Substitutions in a nanobody against an EF-Tu/IF-2/RF-3 family GTPase

The target was an EF-Tu/IF-2/RF-3 family GTPase from Streptomyces, possibly a single domain of it.

Target: MEKPFLMSVEDVFCLQQGRMVMLTGRIERGRVRKGDEVEIVGLGVGATARVADIDASHVRIDEAGADMNVGVLLRGIAADAVERGHVLATPGSISAHACFAADITLKQVRV

Starting nanobody, numbered sequentially along the chain: DVQLQASGGGSVQAGGSLRLSCVASQNILSFLWMGWYRQVPGSQRERVALIYSGSTDYAGSVEGRFTISRDNAKNSIYLQMNNLKPEDSAVYYCRAGDRRSYWGQGTQVTVSS

Backbone model:
Amino acid sequence: MEKPFLMSVEDVFCLQQGRMVMLTGRIERGRVRKGDEVEIVGLGVGATARVADIDASHVRIDEAGADMNVGVLLRGIAADAVERGHVLATPGSISAHACFAADITLKQVRV
Amino acid sequence: DVQLQASGGGSVQAGGSLRLSCVASQNILSFLWMGWYRQVPGSQRERVALIYSGSTDYAGSVEGRFTISRDNAKNSIYLQMNNLKPEDSAVYYCRAGDRRSYWGQGTQVTVSS
Repeated sequence: MEKPFLMSVEDVFCLQQGRMVMLTGRIERGRVRKGDEVEIVGLGVGATARVADIDASHVRIDEAGADMNVGVLLRGIAADAVERGHVLATPGSISAHACFAADITLKQVRV
Repeated sequence: DVQLQASGGGSVQAGGSLRLSCVASQNILSFLWMGWYRQVPGSQRERVALIYSGSTDYAGSVEGRFTISRDNAKNSIYLQMNNLKPEDSAVYYCRAGDRRSYWGQGTQVTVSS
């Protein structure tokens, strides 16, 4: 079974006058595909959105996996509803309480 | 360390044009995105243009007048600014990022009426 997708959000870009949001970061585990539903998880945030496109290495790609630096393009999410330090994940794989623990794990996994 | 050097600012009358350049110390193909920002004293920097994989994006206030472009051979991005207005006066900065982001030094643009 494939690991659930997880990416820590580094930057948020409001594009197309707010109709599109690009979230950038390094994929920590799992894979994300164009058309997937993903969840934005952080303190007080639980919104979901569908992946419209994925950018990597100056090209649009259909699928990205762990250790890739990507931009994930989403519709239907306000740019101010997401910030650096939130995570983008497979829906239902991260609770809001576990988001703090997952953020700590991502920053402290280098043991 | 990554360095970005912005240039091409200056003074111009309203309706005029300027072209800003930003030269990177590393291969710009290693960046996920690059962009242009501007700042008026007392305000936060605002993004005016972004170039990322196959697309560009512009702030509404500059759309149709500004064009961001990339020249991989010269390791540079540009901002062509046409039909300049006094409200476009600001210090302009280039920025690029992947896992981290980097800022260039500012270049002053002054548009007089």

All structures and binding outcomes here were predicted by computer rather than measured.

The first step was I28Q/D57L. In the nanobody's CDR1, Ile28 had a backbone hydrogen bond to the target's His58, while Asp57 in CDR2 lay against the target's Leu15 and hydrogen-bonded to its Gln16 backbone. Predicted binding was greatly reduced. No reliable pose emerged, and neither substitution could be singled out.

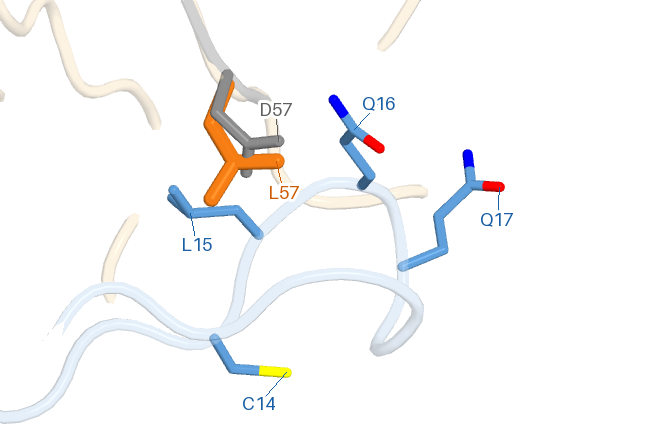
D57L near the target's Cys14, Leu15, Gln16 and Gln17, with the old side chain gray, the new one orange and target residues blue. Here and below, any dashes link polar atoms that lie close in one sampled model; some don't hold up in repeat predictions, and the text doesn't count them.

Y52R/D57P changed Asp57 together with Tyr52, a CDR2 residue resting on the target's Leu15 and Met22. The variant came out far behind in the prediction, its placement uncertain. A charge beside those nonpolar residues, or proline's constraint on the backbone, may have been responsible.

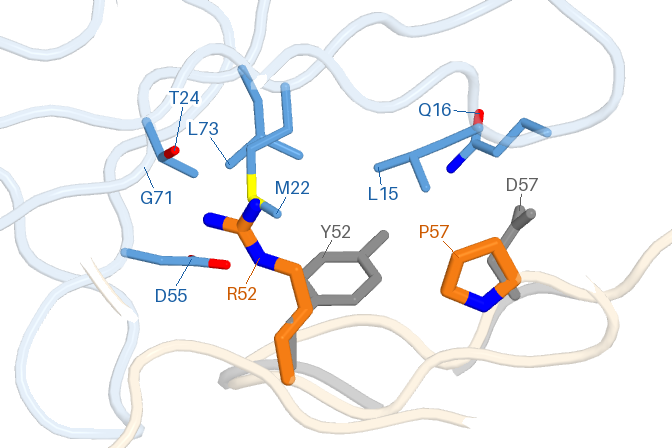
Y52R/D57P with the target's Leu15, Gln16, Met22 and Leu73.

Y52W/D57T put a larger ring and a small hydroxyl side chain at the same two positions over the target's Leu15. The modelled interaction became much weaker. No dependable pose was found, so keeping an aromatic residue at 52 was not enough in this pair.

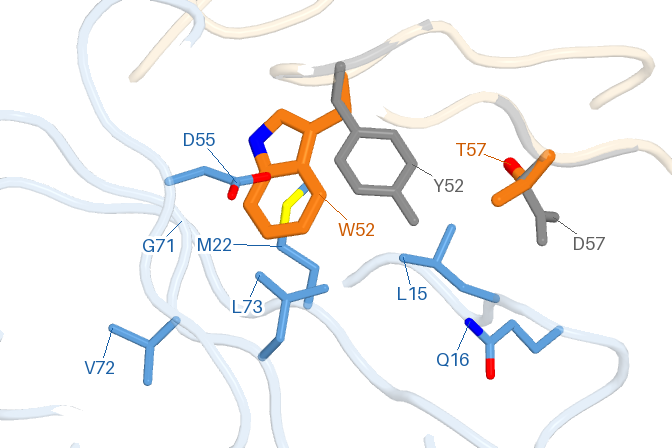
Y52W/D57T with the target's Leu15, Gln16, Met22 and Leu73.

S55W replaced a CDR2 serine that hydrogen-bonded to the target's Arg60. Predicted binding was essentially unchanged, and the starting design remained the running best. Trp55 lay against Arg60, apparently an even trade of a polar contact for a packing one.

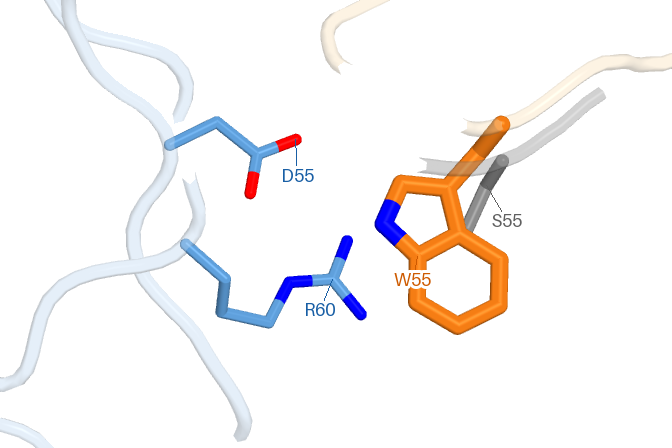
S55W beside the target's Asp55 and Arg60.

L50K altered a CDR2 leucine that touched the target's Phe13. This design fell far behind in the prediction and had no credible pose. Lysine probably suited the spot poorly because burying its charge against a nonpolar ring is costly.

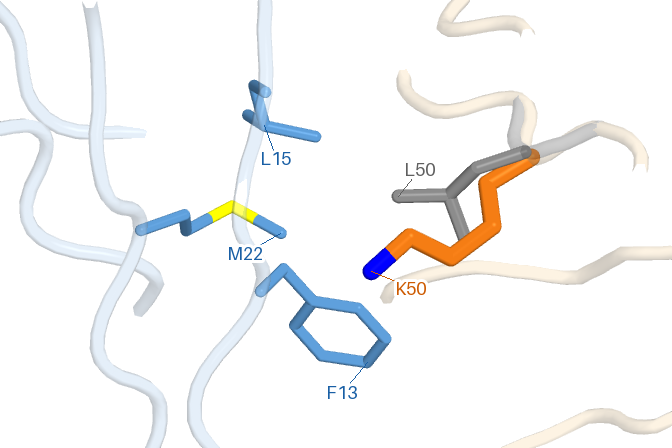
L50K with the target's Phe13, Leu15 and Met22.

L29M/Y52G changed Leu29 in CDR1, which met the target's His58 through packing and a backbone hydrogen bond, and removed the tyrosine over its Leu15 and Met22. Predicted binding dropped sharply. The pose was unresolved, though uncovering that nonpolar patch was a plausible cause.

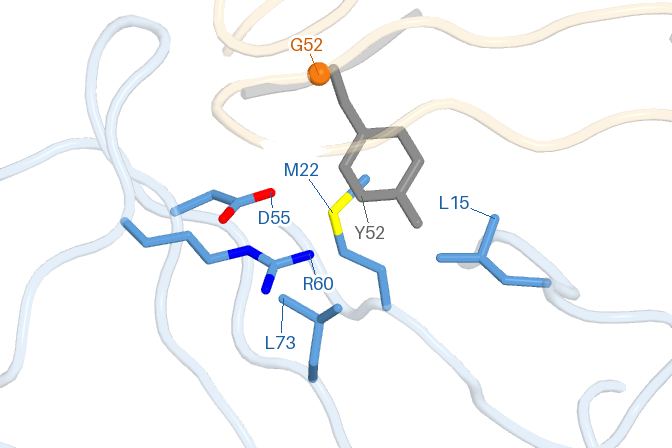
Y52G with the target's Leu15, Met22 and Leu73.

F31V/W33A shrank two aromatic residues of CDR1. Phe31 had a backbone hydrogen bond to the target's His58, and Trp33 touched its Phe13. The modelled interaction stayed about as strong, and the pair was not kept. Both contacts survived. The nanobody's Arg95 and Arg99 gained contacts along the target's Glu10 to Phe13, perhaps offsetting packing lost by its Leu29 and Tyr52.

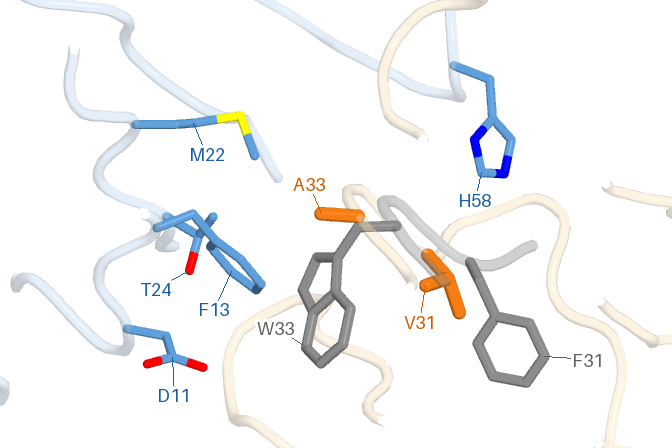
F31V/W33A with the target's Asp11, Phe13 and His58.

R99K exchanged a CDR3 arginine that sat near the like charge of the target's Arg26. The prediction came out level, leaving the running best in place. Lysine kept a positive charge there, so any repulsion presumably remained.

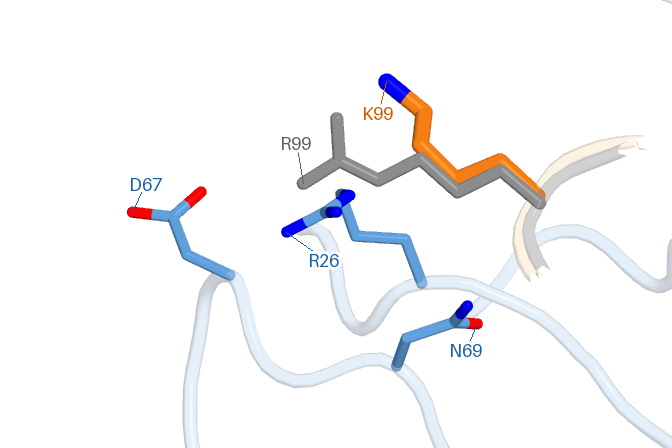
R99K near the target's Arg26, Asp67 and Asn69.

D57I changed only the aspartate that touched the target's Leu15 and bonded to its Gln16 backbone. Predicted binding was severely reduced, with no trustworthy pose. Isoleucine could not make that side-chain hydrogen bond. The earlier leucine, proline and threonine variants were also consistent with a need for the carboxylate in this design.

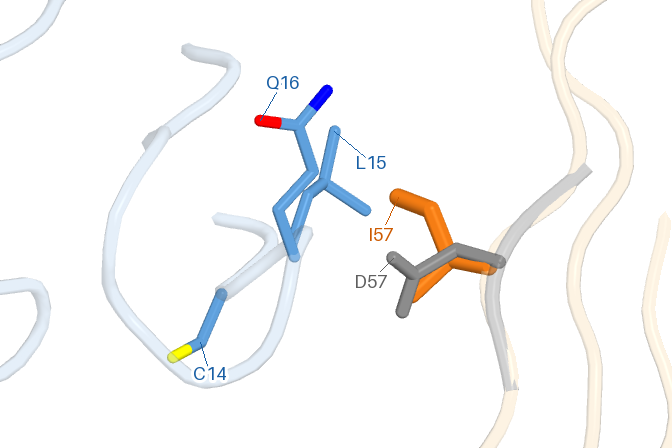
D57I beside the target's Cys14, Leu15 and Gln16.

Y52G/R99G removed both the ring over the target's Leu15 and Met22 and the charge near its Arg26. The design came out behind in the prediction, and its pose was uncertain. Any relief of repulsion apparently failed to make up for the missing side chains.

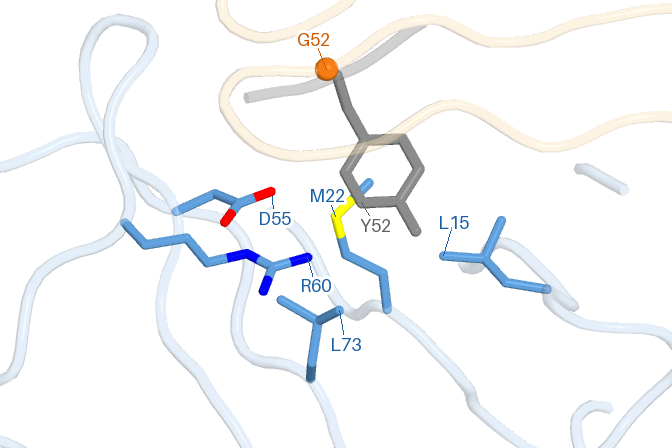
Y52G with the target's Leu15, Met22, Asp55 and Leu73.

G54H added a side chain at a CDR2 position that only grazed the target's His58. Predicted binding improved, making this the running best. His54 still hardly reached His58, and the nanobody's Leu29 lost its backbone hydrogen bond there, so the contacts did not explain the gain.

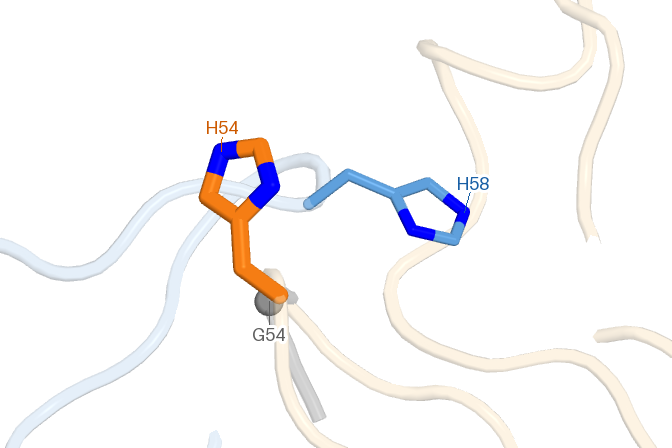
G54H near the target's His58.

L32F/Y52G enlarged CDR1's Leu32, which lay on the target's Thr24, Asp55, Ala56 and Val70, and removed the tyrosine then covering its Leu15, Met22 and Leu73. The modelled interaction grew far weaker, and no convincing pose formed. Crowding at 32, a gap at 52, or both could have contributed.

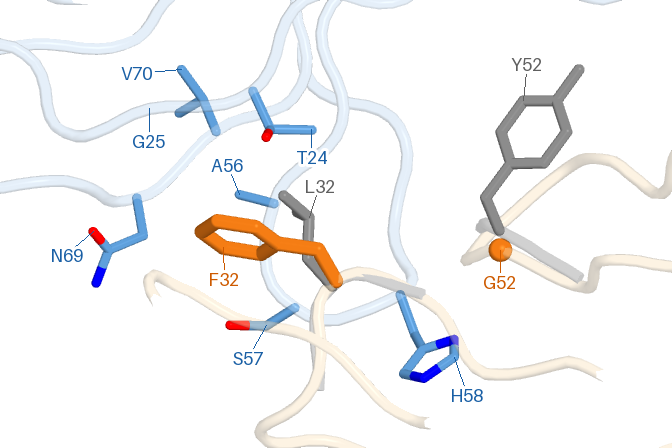
L32F/Y52G, with the target's Thr24, Ala56, Asn69 and Val70 among the residues drawn.

D98G removed a CDR3 aspartate that had no lasting contact with the target. The variant came out ahead in the prediction and was carried forward. Gly98 just brushed the target's Thr24, while the nanobody's Ser53 switched from packing against the target's Asp55 to hydrogen-bonding with it. A more flexible loop, or less negative charge near an acidic surface, may have helped.

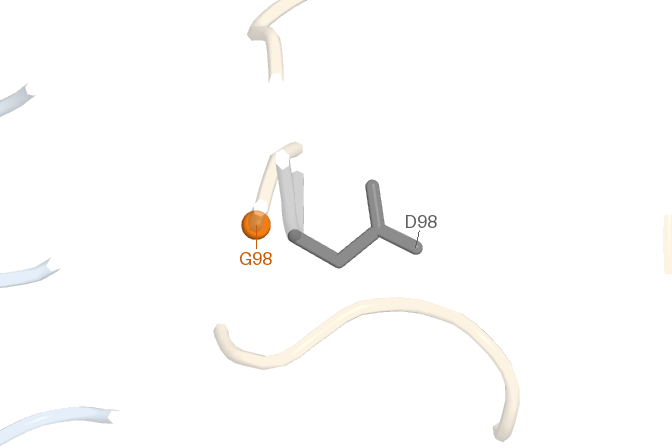
D98G, with no target residue close enough to be drawn.

Y52T shortened the side chain over the target's Leu15 and Met22. Predicted binding fell steeply, and the pose could not be trusted. Threonine alone was probably too small to cover the patch.

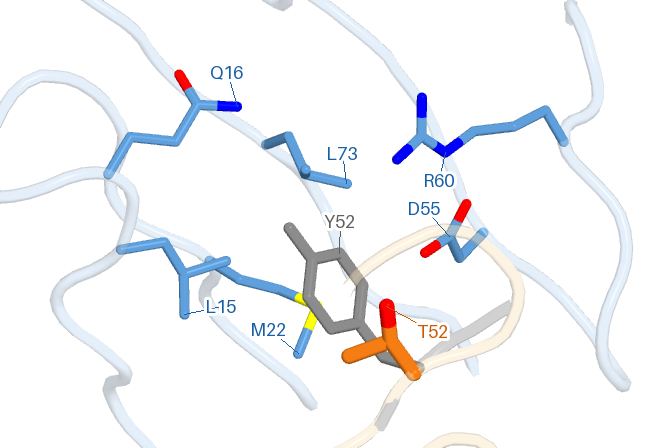
Y52T with the target's Leu15, Met22 and Leu73.

W33V/Y52T combined that shortening with a smaller residue against the target's Phe13. The modelled interaction was weaker than that of the running best. Val33 still touched Phe13, but Thr52 held no consistent contact, and the nanobody's framework Arg47 let go of the target's Phe13 and Cys14. Added packing by the nanobody's Leu32 and Leu50 seemingly did not compensate.

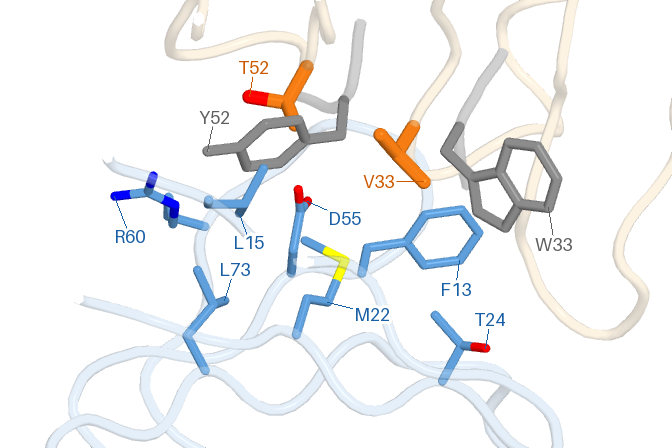
W33V/Y52T with the target's Phe13, Leu15, Met22 and Thr24.

Y52T/H54W again shortened the tyrosine on the target's Leu15 and Met22, and enlarged the histidine that skimmed its His58. This pair came out ahead in the prediction and became the running best. Thr52 touched Met22. Trp54 settled against the target's Met22, Asp53, Ile54, Asp55, Arg60, Gly71, Val72 and Leu73, hydrogen-bonding to Asp53. The nanobody's Trp33 gained a hydrogen bond to the target's Asp11, though its Asp57 left Leu15.

Since Y52T alone had greatly reduced predicted binding, the tryptophan likely supplied the missing cover, perhaps using room the tyrosine had vacated. Its broad ring and NH group suited a site that was both nonpolar and acidic.

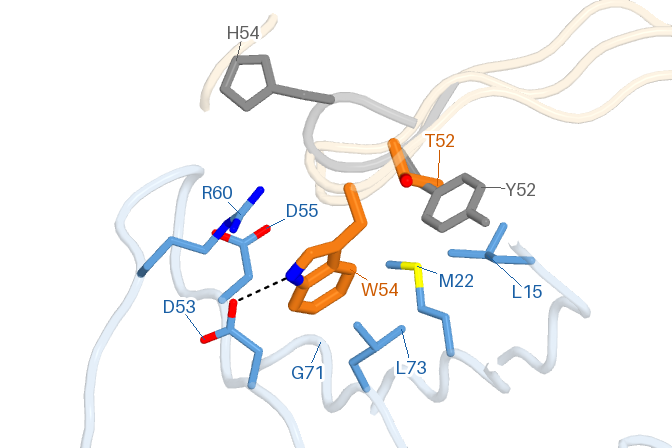
Y52T/H54W with the target's Met22, Asp53, Asp55, Arg60 and Leu73.

S30T/R100G changed a CDR1 serine and a CDR3 arginine, neither in regular contact with the target. The modelled interaction got stronger, and both substitutions were retained. Thr30 stayed clear, while the backbones of Gly100 and Gly98 hydrogen-bonded to the target's Glu10 and Asn69, respectively. This suggested that glycine let CDR3 approach more closely, although neither substitution was tried alone.

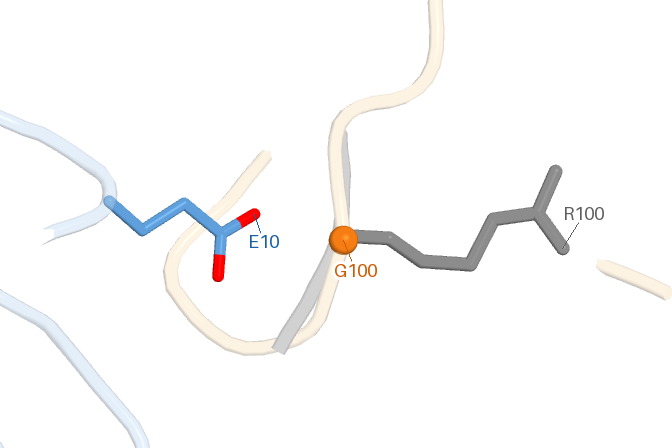
R100G beside the target's Glu10.

W54G removed the ring that spanned the target's Met22, Asp53 and Leu73 and their neighbors. Predicted binding was reduced, so the tryptophan stayed. Gly54 made only glancing contact with the target's Asp55 and Arg60, and the nanobody's Trp33 and Ser53 lost their bonds to Asp11 and Arg60. Despite some new contacts elsewhere, this supported the role of Trp54 as an anchor.

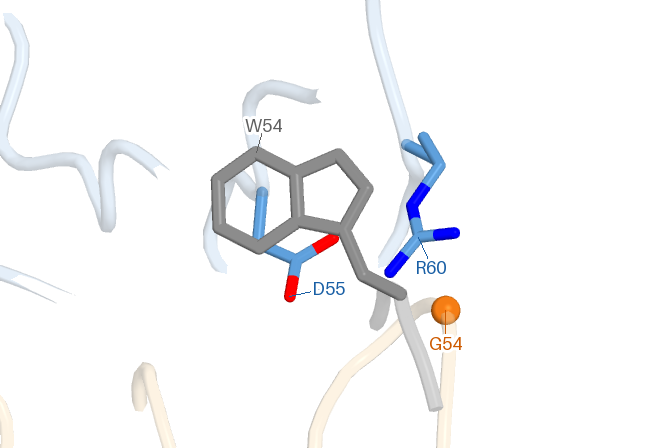
W54G near the target's Asp55 and Arg60.

F31Y/T52V added a hydroxyl to the residue whose backbone bonded to the target's His58, and removed one from the threonine on its Met22. The variant landed far behind in the prediction. Tyr31 kept the backbone bond, and Val52 touched the target's Phe13, Leu15 and Met22, but the nanobody's Ser53 lost its hold on the target's His58 and Arg60. A shift in CDR2 may have outweighed the extra packing, though the two substitutions were not separated.

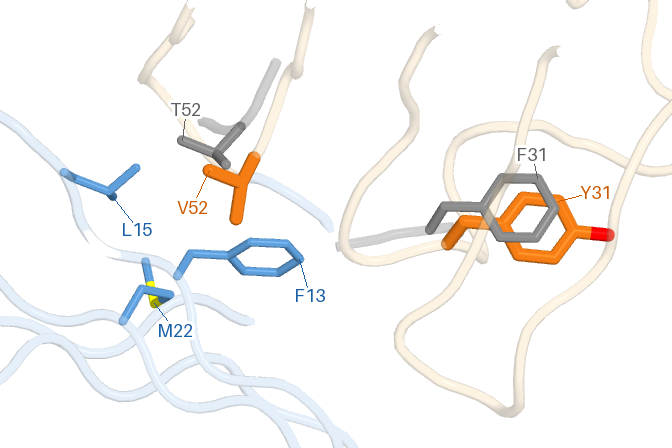
F31Y/T52V with the target's Phe13, Leu15 and Met22.

The best design overall carried S30T/Y52T/G54W/D98G/R100G. It came out far ahead of the start in the prediction, with a confidently modelled interface.

Final nanobody: DVQLQASGGGSVQAGGSLRLSCVASQNILTFLWMGWYRQVPGSQRERVALITSWSTDYAGSVEGRFTISRDNAKNSIYLQMNNLKPEDSAVYYCRAGGRGSYWGQGTQVTVSS

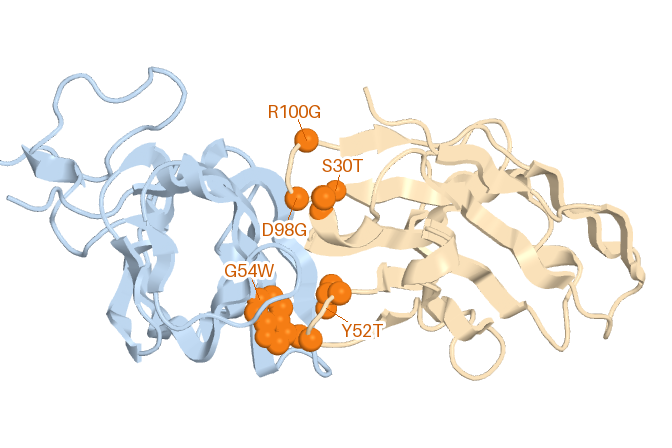
The whole final complex, with the target pale blue, the nanobody pale orange and side chains that differ from the start as orange spheres.

The predictions favored a large aromatic side chain from CDR2 over the target's Met22 and Leu73. Tyr52 provided it at first, and Trp54 later did so while also bonding to the target's Asp53. Threonine at 52 was favored only alongside that tryptophan. The target's Phe13 was best met by nonpolar packing from Leu50, helped by Trp33 and Arg47, although position 33 tolerated alanine in one pair. Leu32 covered the target's Thr24 and Val70.

Around this core, the favored design had hydrogen bonds from its Ser53 to the target's Asp55 and Arg60, from its Phe31 backbone to His58, and from a glycine-rich CDR3 backbone to Glu10 and Asn69. The predictions argued against lysine at 50, against shrinking 52 without tryptophan at 54, and against removing that tryptophan. They also disfavored replacing Asp57, though that was tried only in the starting design.